# A nanobody interface with a RinA family activator

The target is a RinA family phage transcriptional activator from Garciella nitratireducens.

Target sequence: MNNMYKKTIRLLGDYNAMKAHIQKLKRDIENIDYIGVSASSTEDTVSKTNKFYSAVENEVVDREKFVENTTKEIKRLELEVKNIDEAYKILSDKEKKVIKLKYFETNNNEWFKIAWKVGYSEQHCRRIRNHAVKKMEKVIFGK

Starting nanobody, numbered sequentially along the chain: QVQLQESGGGLVQAGGSLRLSCAASGNTFGINSMGWYRQAPGKEREFVAAITRGGSTLYADSVKGRFTISRDNAKNTVYLQMNSLKPEDTAVYYCASPSNGYWGQGTQVTVSS

Structure prediction before any mutation:
Amino acid sequence: MNNMYKKTIRLLGDYNAMKAHIQKLKRDIENIDYIGVSASSTEDTVSKTNKFYSAVENEVVDREKFVENTTKEIKRLELEVKNIDEAYKILSDKEKKVIKLKYFETNNNEWFKIAWKVGYSEQHCRRIRNHAVKKMEKVIFGK
Amino acid sequence: QVQLQESGGGLVQAGGSLRLSCAASGNTFGINSMGWYRQAPGKEREFVAAITRGGSTLYADSVKGRFTISRDNAKNTVYLQMNSLKPEDTAVYYCASPSNGYWGQGTQVTVSS
Repeated sequence: MNNMYKKTIRLLGDYNAMKAHIQKLKRDIENIDYIGVSASSTEDTVSKTNKFYSAVENEVVDREKFVENTTKEIKRLELEVKNIDEAYKILSDKEKKVIKLKYFETNNNEWFKIAWKVGYSEQHCRRIRNHAVKKMEKVIFGK
Repeated sequence: QVQLQESGGGLVQAGGSLRLSCAASGNTFGINSMGWYRQAPGKEREFVAAITRGGSTLYADSVKGRFTISRDNAKNTVYLQMNSLKPEDTAVYYCASPSNGYWGQGTQVTVSS
């Protein structure tokens, strides 16, 4: 059983979701004031020396931790997307068309529709996909 | 065992219309979908439209909104209504069921400007 082959298919299936998630995480950083500053204004009392300073310090640390963790996740996802993009570049024209239609386009990716668009049987399209995934696996996971 | 015969091609002025027909004869039991491809000189054959036995349709982006595919199951015939024709629609049009390996001989459509 080739676990890296199955991982490659999972990555391809997640390609659009990863790209969308990168954009969402970037917006989270840009809009930190709306997600990272939930002021407990009901807890802001006249006794500000203890609670106020502690809440402000905790929020600054929390925002810095959020930005750090979110940036790390963005970079991880960007690397995965880039690895897929580089692996895609080595495919033949037929392989590129089948992979693009199956995994990268946002339209319906049913094998019936792909087969009609490329002019082959569904079985032949699946064989092309399988060969392409094997090539991409080597690029993404090969040592 | 299946023969596909196109008809309805010809010369038409830009903006005009044509209706292609594709009659399937022989043992058509295993054919679930039929459709059209076209090939202009010096270009790769490209998908145009397909229709299933149940009536679901698929179109290439370049013809969507201008071409309509339909079928008459009683006659085993598929039609391609081509409206608002453009010179770039000029090609040999092939009826096909590529999963089964069936292709027609092709019919010429020429759109003059």

All structures and shifts in binding described here come from computation, not measurement.

## CDR1 and the target's Trp116

Q: What does p.Phe29Ser/p.Ser33Glu do to the starting nanobody?

A: Predicted binding is reduced, and the starting design remains the parent sequence. The binder's Phe29 has no steady target contact, while its Ser33 packs against and hydrogen-bonds to target Trp116. The variant cannot be placed reliably, and neither change can be blamed individually.

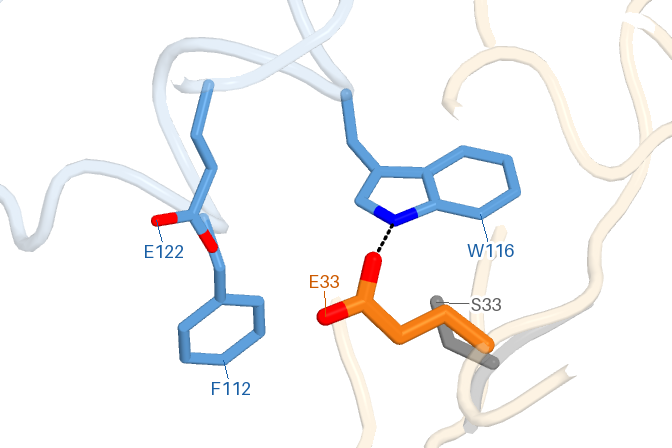
The p.Ser33Glu change near target Phe112, Trp116 and Glu122, with the old side chain gray, the new one orange and target residues blue. These views use one predicted model apiece and draw its polar contacts as dashes; the text follows the consensus of the predictions, so the two can differ.

Q: How does p.Gly35Arg fare?

A: Predicted affinity decreases sharply. Gly35, in CDR1, only grazes target Trp116, and with arginine no dependable complex emerges. Glycine has no side chain, so it may leave room that the large indole ring needs.

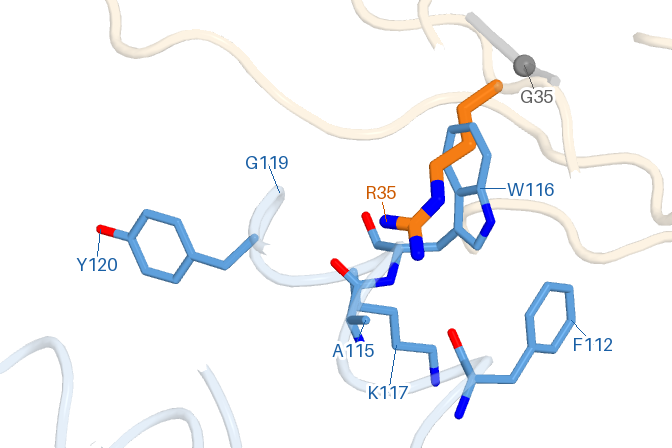
The p.Gly35Arg variant overlaid on the parent's pose, near target Phe112, Trp116 and Lys117.

Q: What about p.Gly35Arg/p.Ala50Ile?

A: Predicted binding is weaker than the parent's, though the drop is smaller than with arginine alone. Ala50, in CDR2, packs against target Trp116, so both changes add bulk beside the same ring. The binding mode is uncertain, leaving the milder loss unexplained.

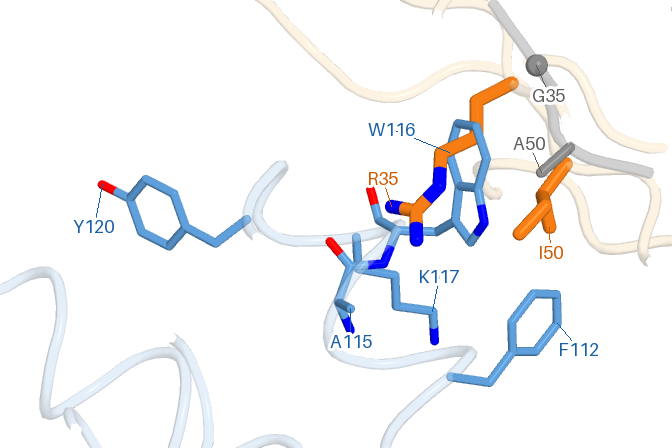
The p.Gly35Arg/p.Ala50Ile variant laid over the parent's pose, beside target Phe112, Ala115 and Trp116.

Q: And p.Gly35Met?

A: Predicted binding is reduced. Methionine is flexible, uncharged and often a good partner for aromatic rings, yet it finds no convincing arrangement against target Trp116. That suggests the difficulty goes beyond arginine's charge.

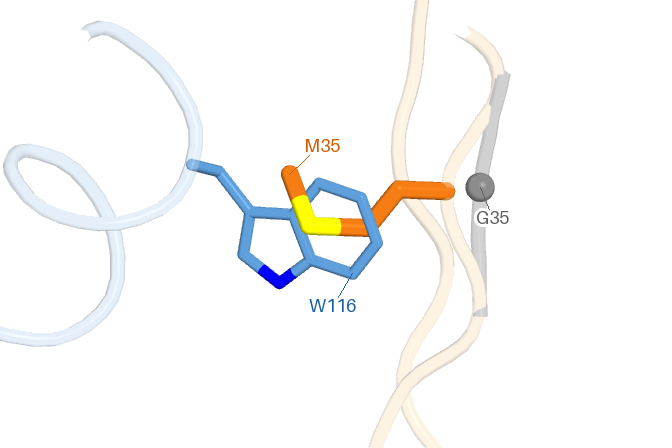
The p.Gly35Met variant superimposed on the parent's pose at target Trp116.

## CDR2, CDR3 and the residues around Trp116

Q: What follows from p.Thr57Met/p.Leu58Val/p.Ser99Asn?

A: Predicted affinity increases, and this becomes the parent sequence. In CDR2, Thr57 has no steady contact, whereas Met57 brushes target Phe112 and Lys113. Leu58 packs against Lys113, and the shorter Val58 meets Phe112 as well.

In CDR3, Asn99 keeps serine's packing against target Ser121 and adds a hydrogen bond to the backbone of target Glu122, plausibly because its amide reaches farther. Any of the three changes could contribute.

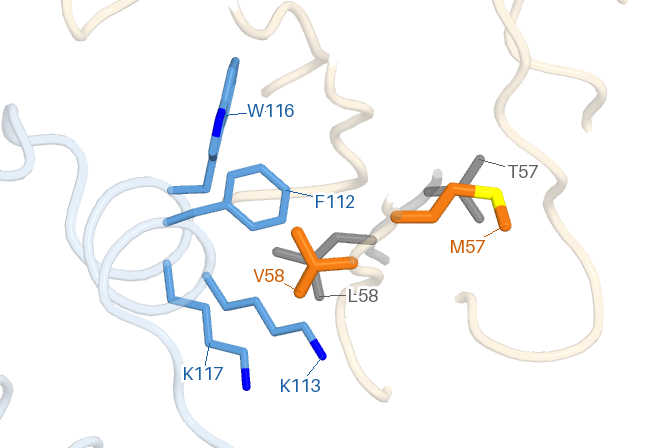
The p.Thr57Met/p.Leu58Val changes with target Phe112, Lys113, Trp116 and Lys117.

Q: How does the new parent respond to p.Thr52Val/p.Ser56Tyr?

A: Predicted binding is much weaker. In the parent's CDR2, Thr52 rests against target Phe112 and Ser56 just reaches it. The changes remove one hydroxyl and add a large ring nearby, but with no trustworthy placement their effects cannot be separated.

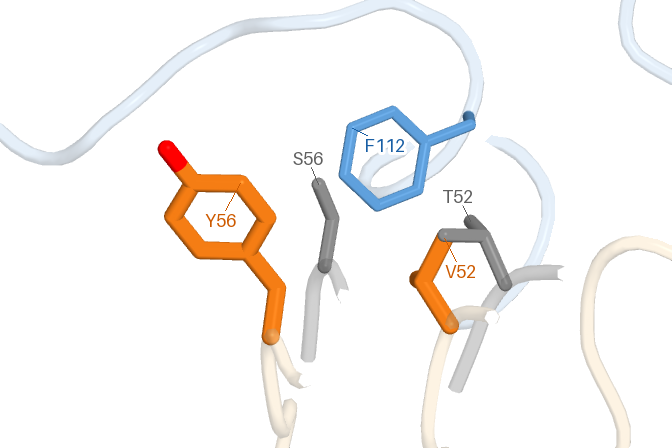
The p.Thr52Val/p.Ser56Tyr changes beside target Phe112.

Q: What is the effect of p.Ala96Ser?

A: Predicted binding is essentially unchanged, so the parent keeps Ala96. Either residue at this CDR3 position lightly touches target Trp116, and the binder's Ser56 now packs against target Phe112. The extra hydroxyl seems tolerated without offering an advantage.

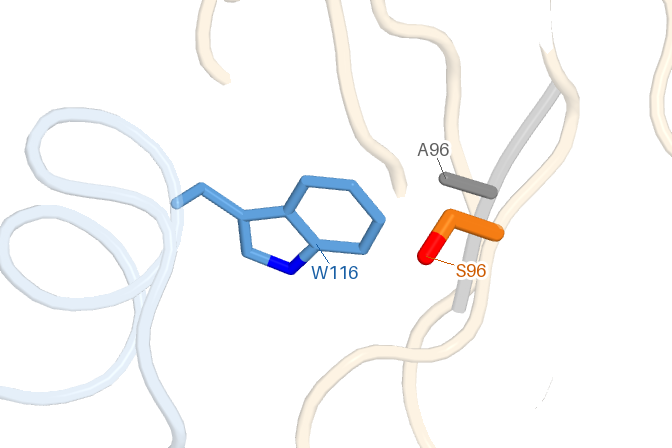
The p.Ala96Ser change next to target Trp116.

Q: Where does p.Ser33Ala/p.Gly35Met lead?

A: Predicted affinity decreases greatly, and the complex is poorly defined. The parent's Ser33 packs against target Phe112 and Trp116 and hydrogen-bonds to the latter, a bond alanine's methyl group cannot make. That loss may compound crowding from Met35, although the alanine is not tested alone.

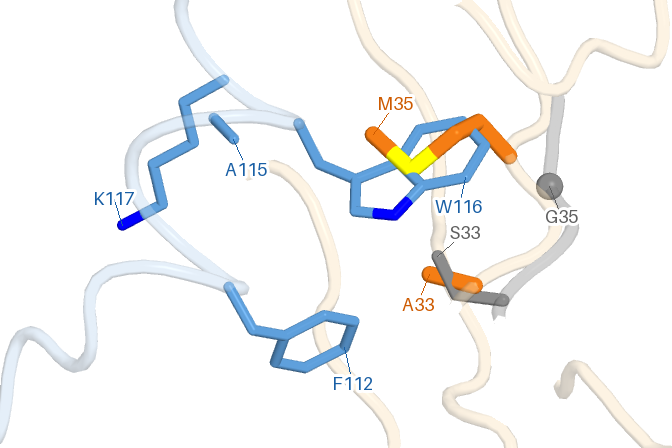
The p.Ser33Ala/p.Gly35Met variant overlaid on the parent's pose, near target Phe112 and Trp116.

Q: What happens with p.Gly35Gln/p.Asn99Arg?

A: Predicted binding is greatly reduced, with no reliable fit. Glutamine adds a side chain beside target Trp116, while arginine replaces the amide that sits against target Ser121 and bonds to the Glu122 backbone. Either might disturb the interface.

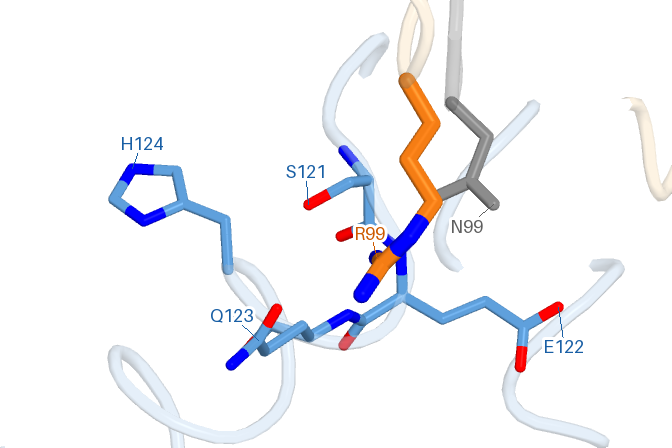
The p.Asn99Arg change laid over the parent's pose, with target Ser121, Glu122, Gln123 and His124.

Q: And p.Asn99Arg by itself?

A: Predicted binding is again far weaker, so this change is enough for a large loss. Arginine might seem a natural partner for target Glu122, but no credible complex supports that pairing. The site probably suits a short polar group close to the backbone better than a long, charged one.

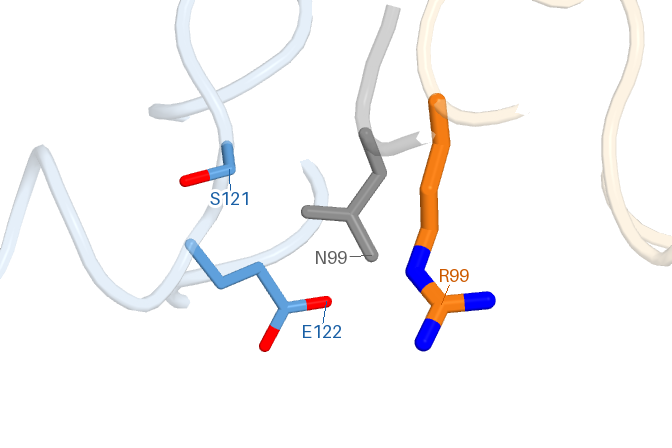
The p.Asn99Arg change with target Ser121 and Glu122.

Q: What does p.Thr52Val do alone?

A: Predicted affinity decreases steeply, and the nanobody's position becomes uncertain. Valine has nearly threonine's shape and should suit target Phe112, so packing does not explain the result. Threonine's hydroxyl may help hold CDR2 in shape.

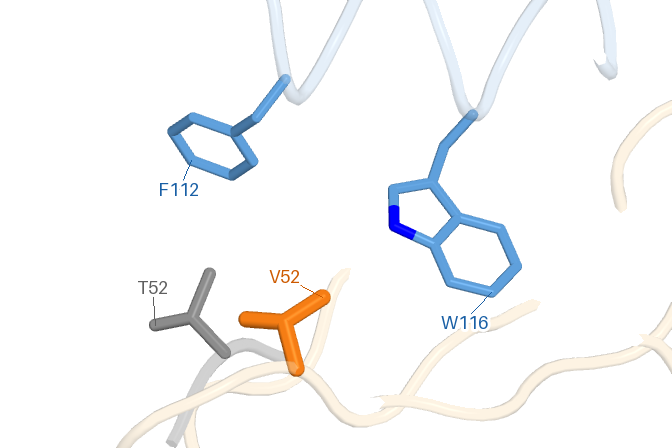
The p.Thr52Val change near target Phe112 and Trp116.

## CDR1 and CDR3

Q: What comes of p.Ser33Glu/p.Pro98Ile?

A: Predicted binding is improved, and both changes join the parent sequence. Glu33 preserves serine's packing against target Phe112 and Trp116 and the hydrogen bond to Trp116; a carboxylate is a suitable acceptor for an indole NH.

In CDR3, Pro98 packs against Trp116, while Ile98 covers target Ala115 too. The binder's Ala50 also gains contact with Phe112. Broader nonpolar packing could explain the gain, but neither change is isolated.

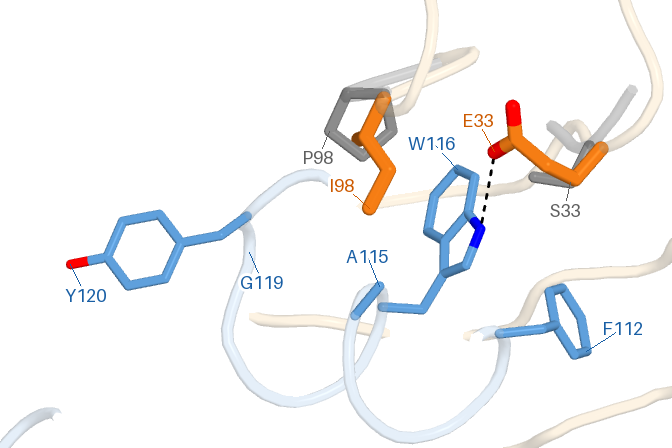
The p.Ser33Glu/p.Pro98Ile changes among target Phe112, Ala115, Trp116, Gly119 and Tyr120.

Q: How does p.Gly35Ala/p.Ser97Ala turn out?

A: Predicted binding is much weaker, and no clear binding mode appears. Gly35 and CDR3's Ser97 both skim target Trp116. Even one methyl group at 35 might be too much, though losing the hydroxyl at 97 could equally be responsible.

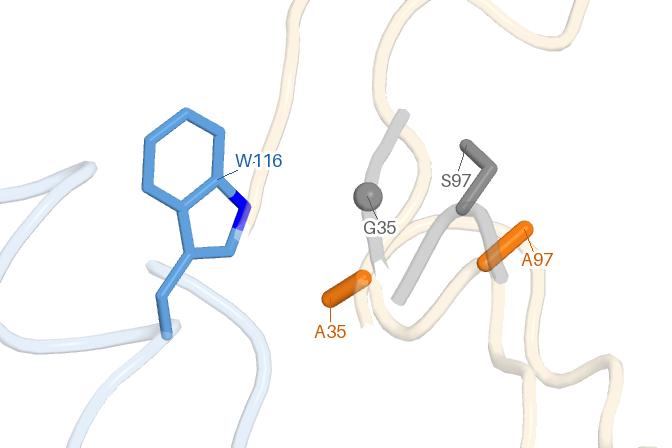
The p.Gly35Ala/p.Ser97Ala changes at target Trp116.

Q: What about p.Gly35Ile/p.Asn99Asp?

A: Predicted affinity decreases markedly, and the variant cannot be docked convincingly. The parent's Asn99 now hydrogen-bonds to both the backbone and side chain of target Glu122. Aspartate lacks the amide's donor group and would bring like charges together, while isoleucine may crowd target Trp116. Their shares of the loss are unknown.

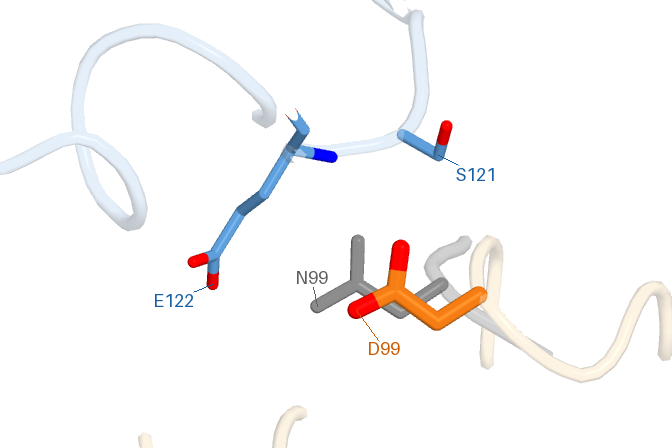
The p.Asn99Asp change superimposed on the parent's pose, by target Ser121 and Glu122.

Q: What does p.Phe29Ser do on its own?

A: Predicted binding is stronger, and Ser29 enters the parent sequence. Neither residue makes steady contact with the target, so any explanation is indirect, perhaps a shift in CDR1's shape. Ser29 and Glu33 together reduce predicted binding in the first round, which suggests their value depends on the surrounding sequence.

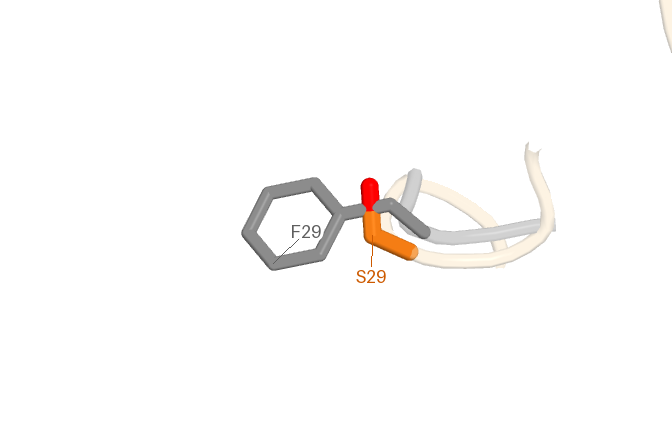
The p.Phe29Ser change, with no target residue close enough to be drawn.

Q: How does this parent take p.Gly35Tyr?

A: Predicted binding is sharply reduced. Aromatic rings can stack, but no well-defined complex pairs this tyrosine with target Trp116. The slight contact at Gly35 apparently does not mean there is room to spare.

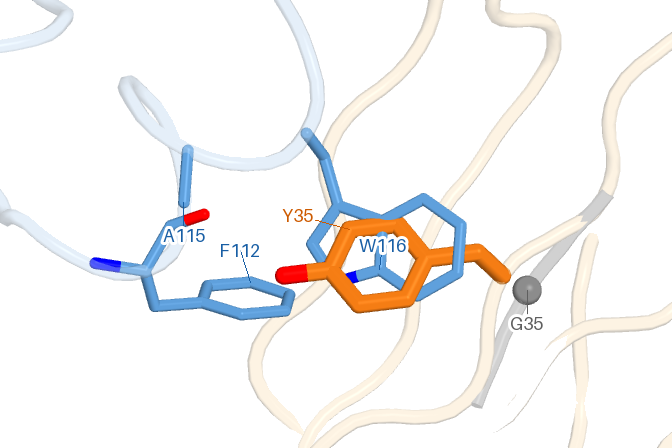
The p.Gly35Tyr variant overlaid on the parent's pose, with target Phe112, Ala115 and Trp116.

Q: And p.Gly35Asn?

A: Predicted affinity decreases heavily here too, leaving the placement beside target Trp116 unresolved. Charged, nonpolar, aromatic and small polar replacements have now each lowered predicted binding. The common factor is probably having a side chain at all, whether it blocks the ring or distorts the nanobody locally.

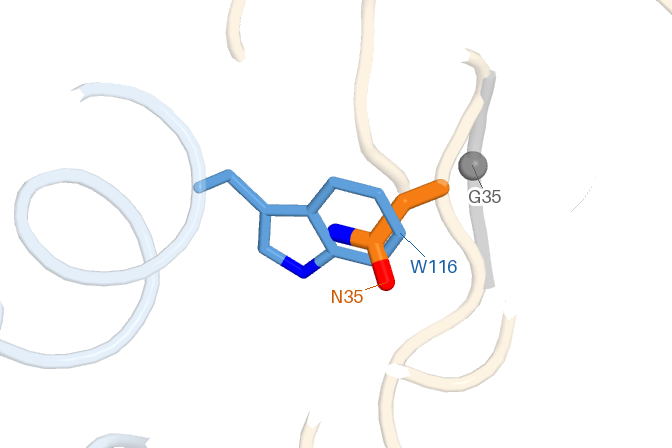
The p.Gly35Asn variant laid over the parent's pose at target Trp116.

## CDR2 and the target's Phe112

Q: What happens when p.Met57Thr/p.Val58Leu restores two starting residues?

A: Predicted binding is weaker, so Met57 and Val58 stay. Thr57 loses methionine's light touch on target Phe112 and Lys113. Leu58 keeps valine's packing against target Lys113 and Lys117 but misses Phe112.

The binder also loses Phe47's contact with Lys117 and Ser56's hydrogen bond to target Glu110. Since Asn99 is retained, this round supports the CDR2 pair in its own right, without separating its members.

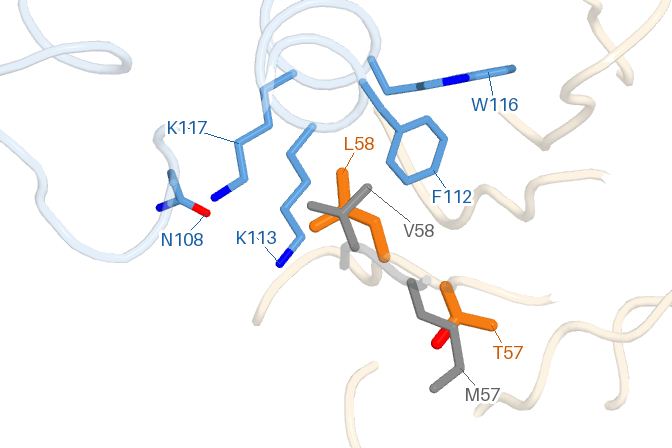
The p.Met57Thr/p.Val58Leu changes near target Asn108, Phe112, Lys113, Trp116 and Lys117.

## The whole interface

The best design carries p.Phe29Ser/p.Ser33Glu/p.Thr57Met/p.Leu58Val/p.Pro98Ile/p.Ser99Asn. Its predicted binding is far stronger than the starting nanobody's, and its modelled interface is moderately confident.

Final sequence: QVQLQESGGGLVQAGGSLRLSCAASGNTSGINEMGWYRQAPGKEREFVAAITRGGSMVYADSVKGRFTISRDNAKNTVYLQMNSLKPEDTAVYYCASINNGYWGQGTQVTVSS

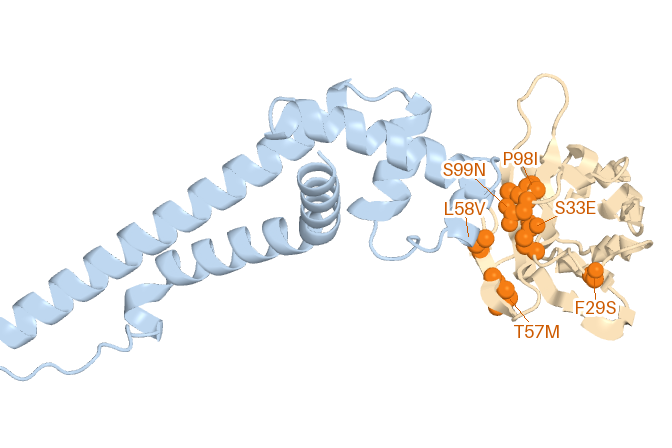
The final complex, with the target pale blue, the binder pale orange and side chains that differ from the start as orange spheres.

The predictions favor a close fit around the target's helical Trp116. The binder's Phe47, Ala50, Ala96 and Ile98 supply nonpolar packing, while Glu33 hydrogen-bonds to the tryptophan and framework Tyr37 to its backbone. Beside it, target Phe112 is best met by compact side chains at 50, 52 and 58, with Met57 at the edge.

The flanking target loops take short, neutral polar partners: Ser56 for Glu110 and Asn99 for Glu122. Away from the contacts, serine is preferred at 29 in the final context. The predictions argue against replacing Gly35, exchanging Thr52 for valine or putting arginine at 99, and, less conclusively, against alanine at 33 or aspartate at 99.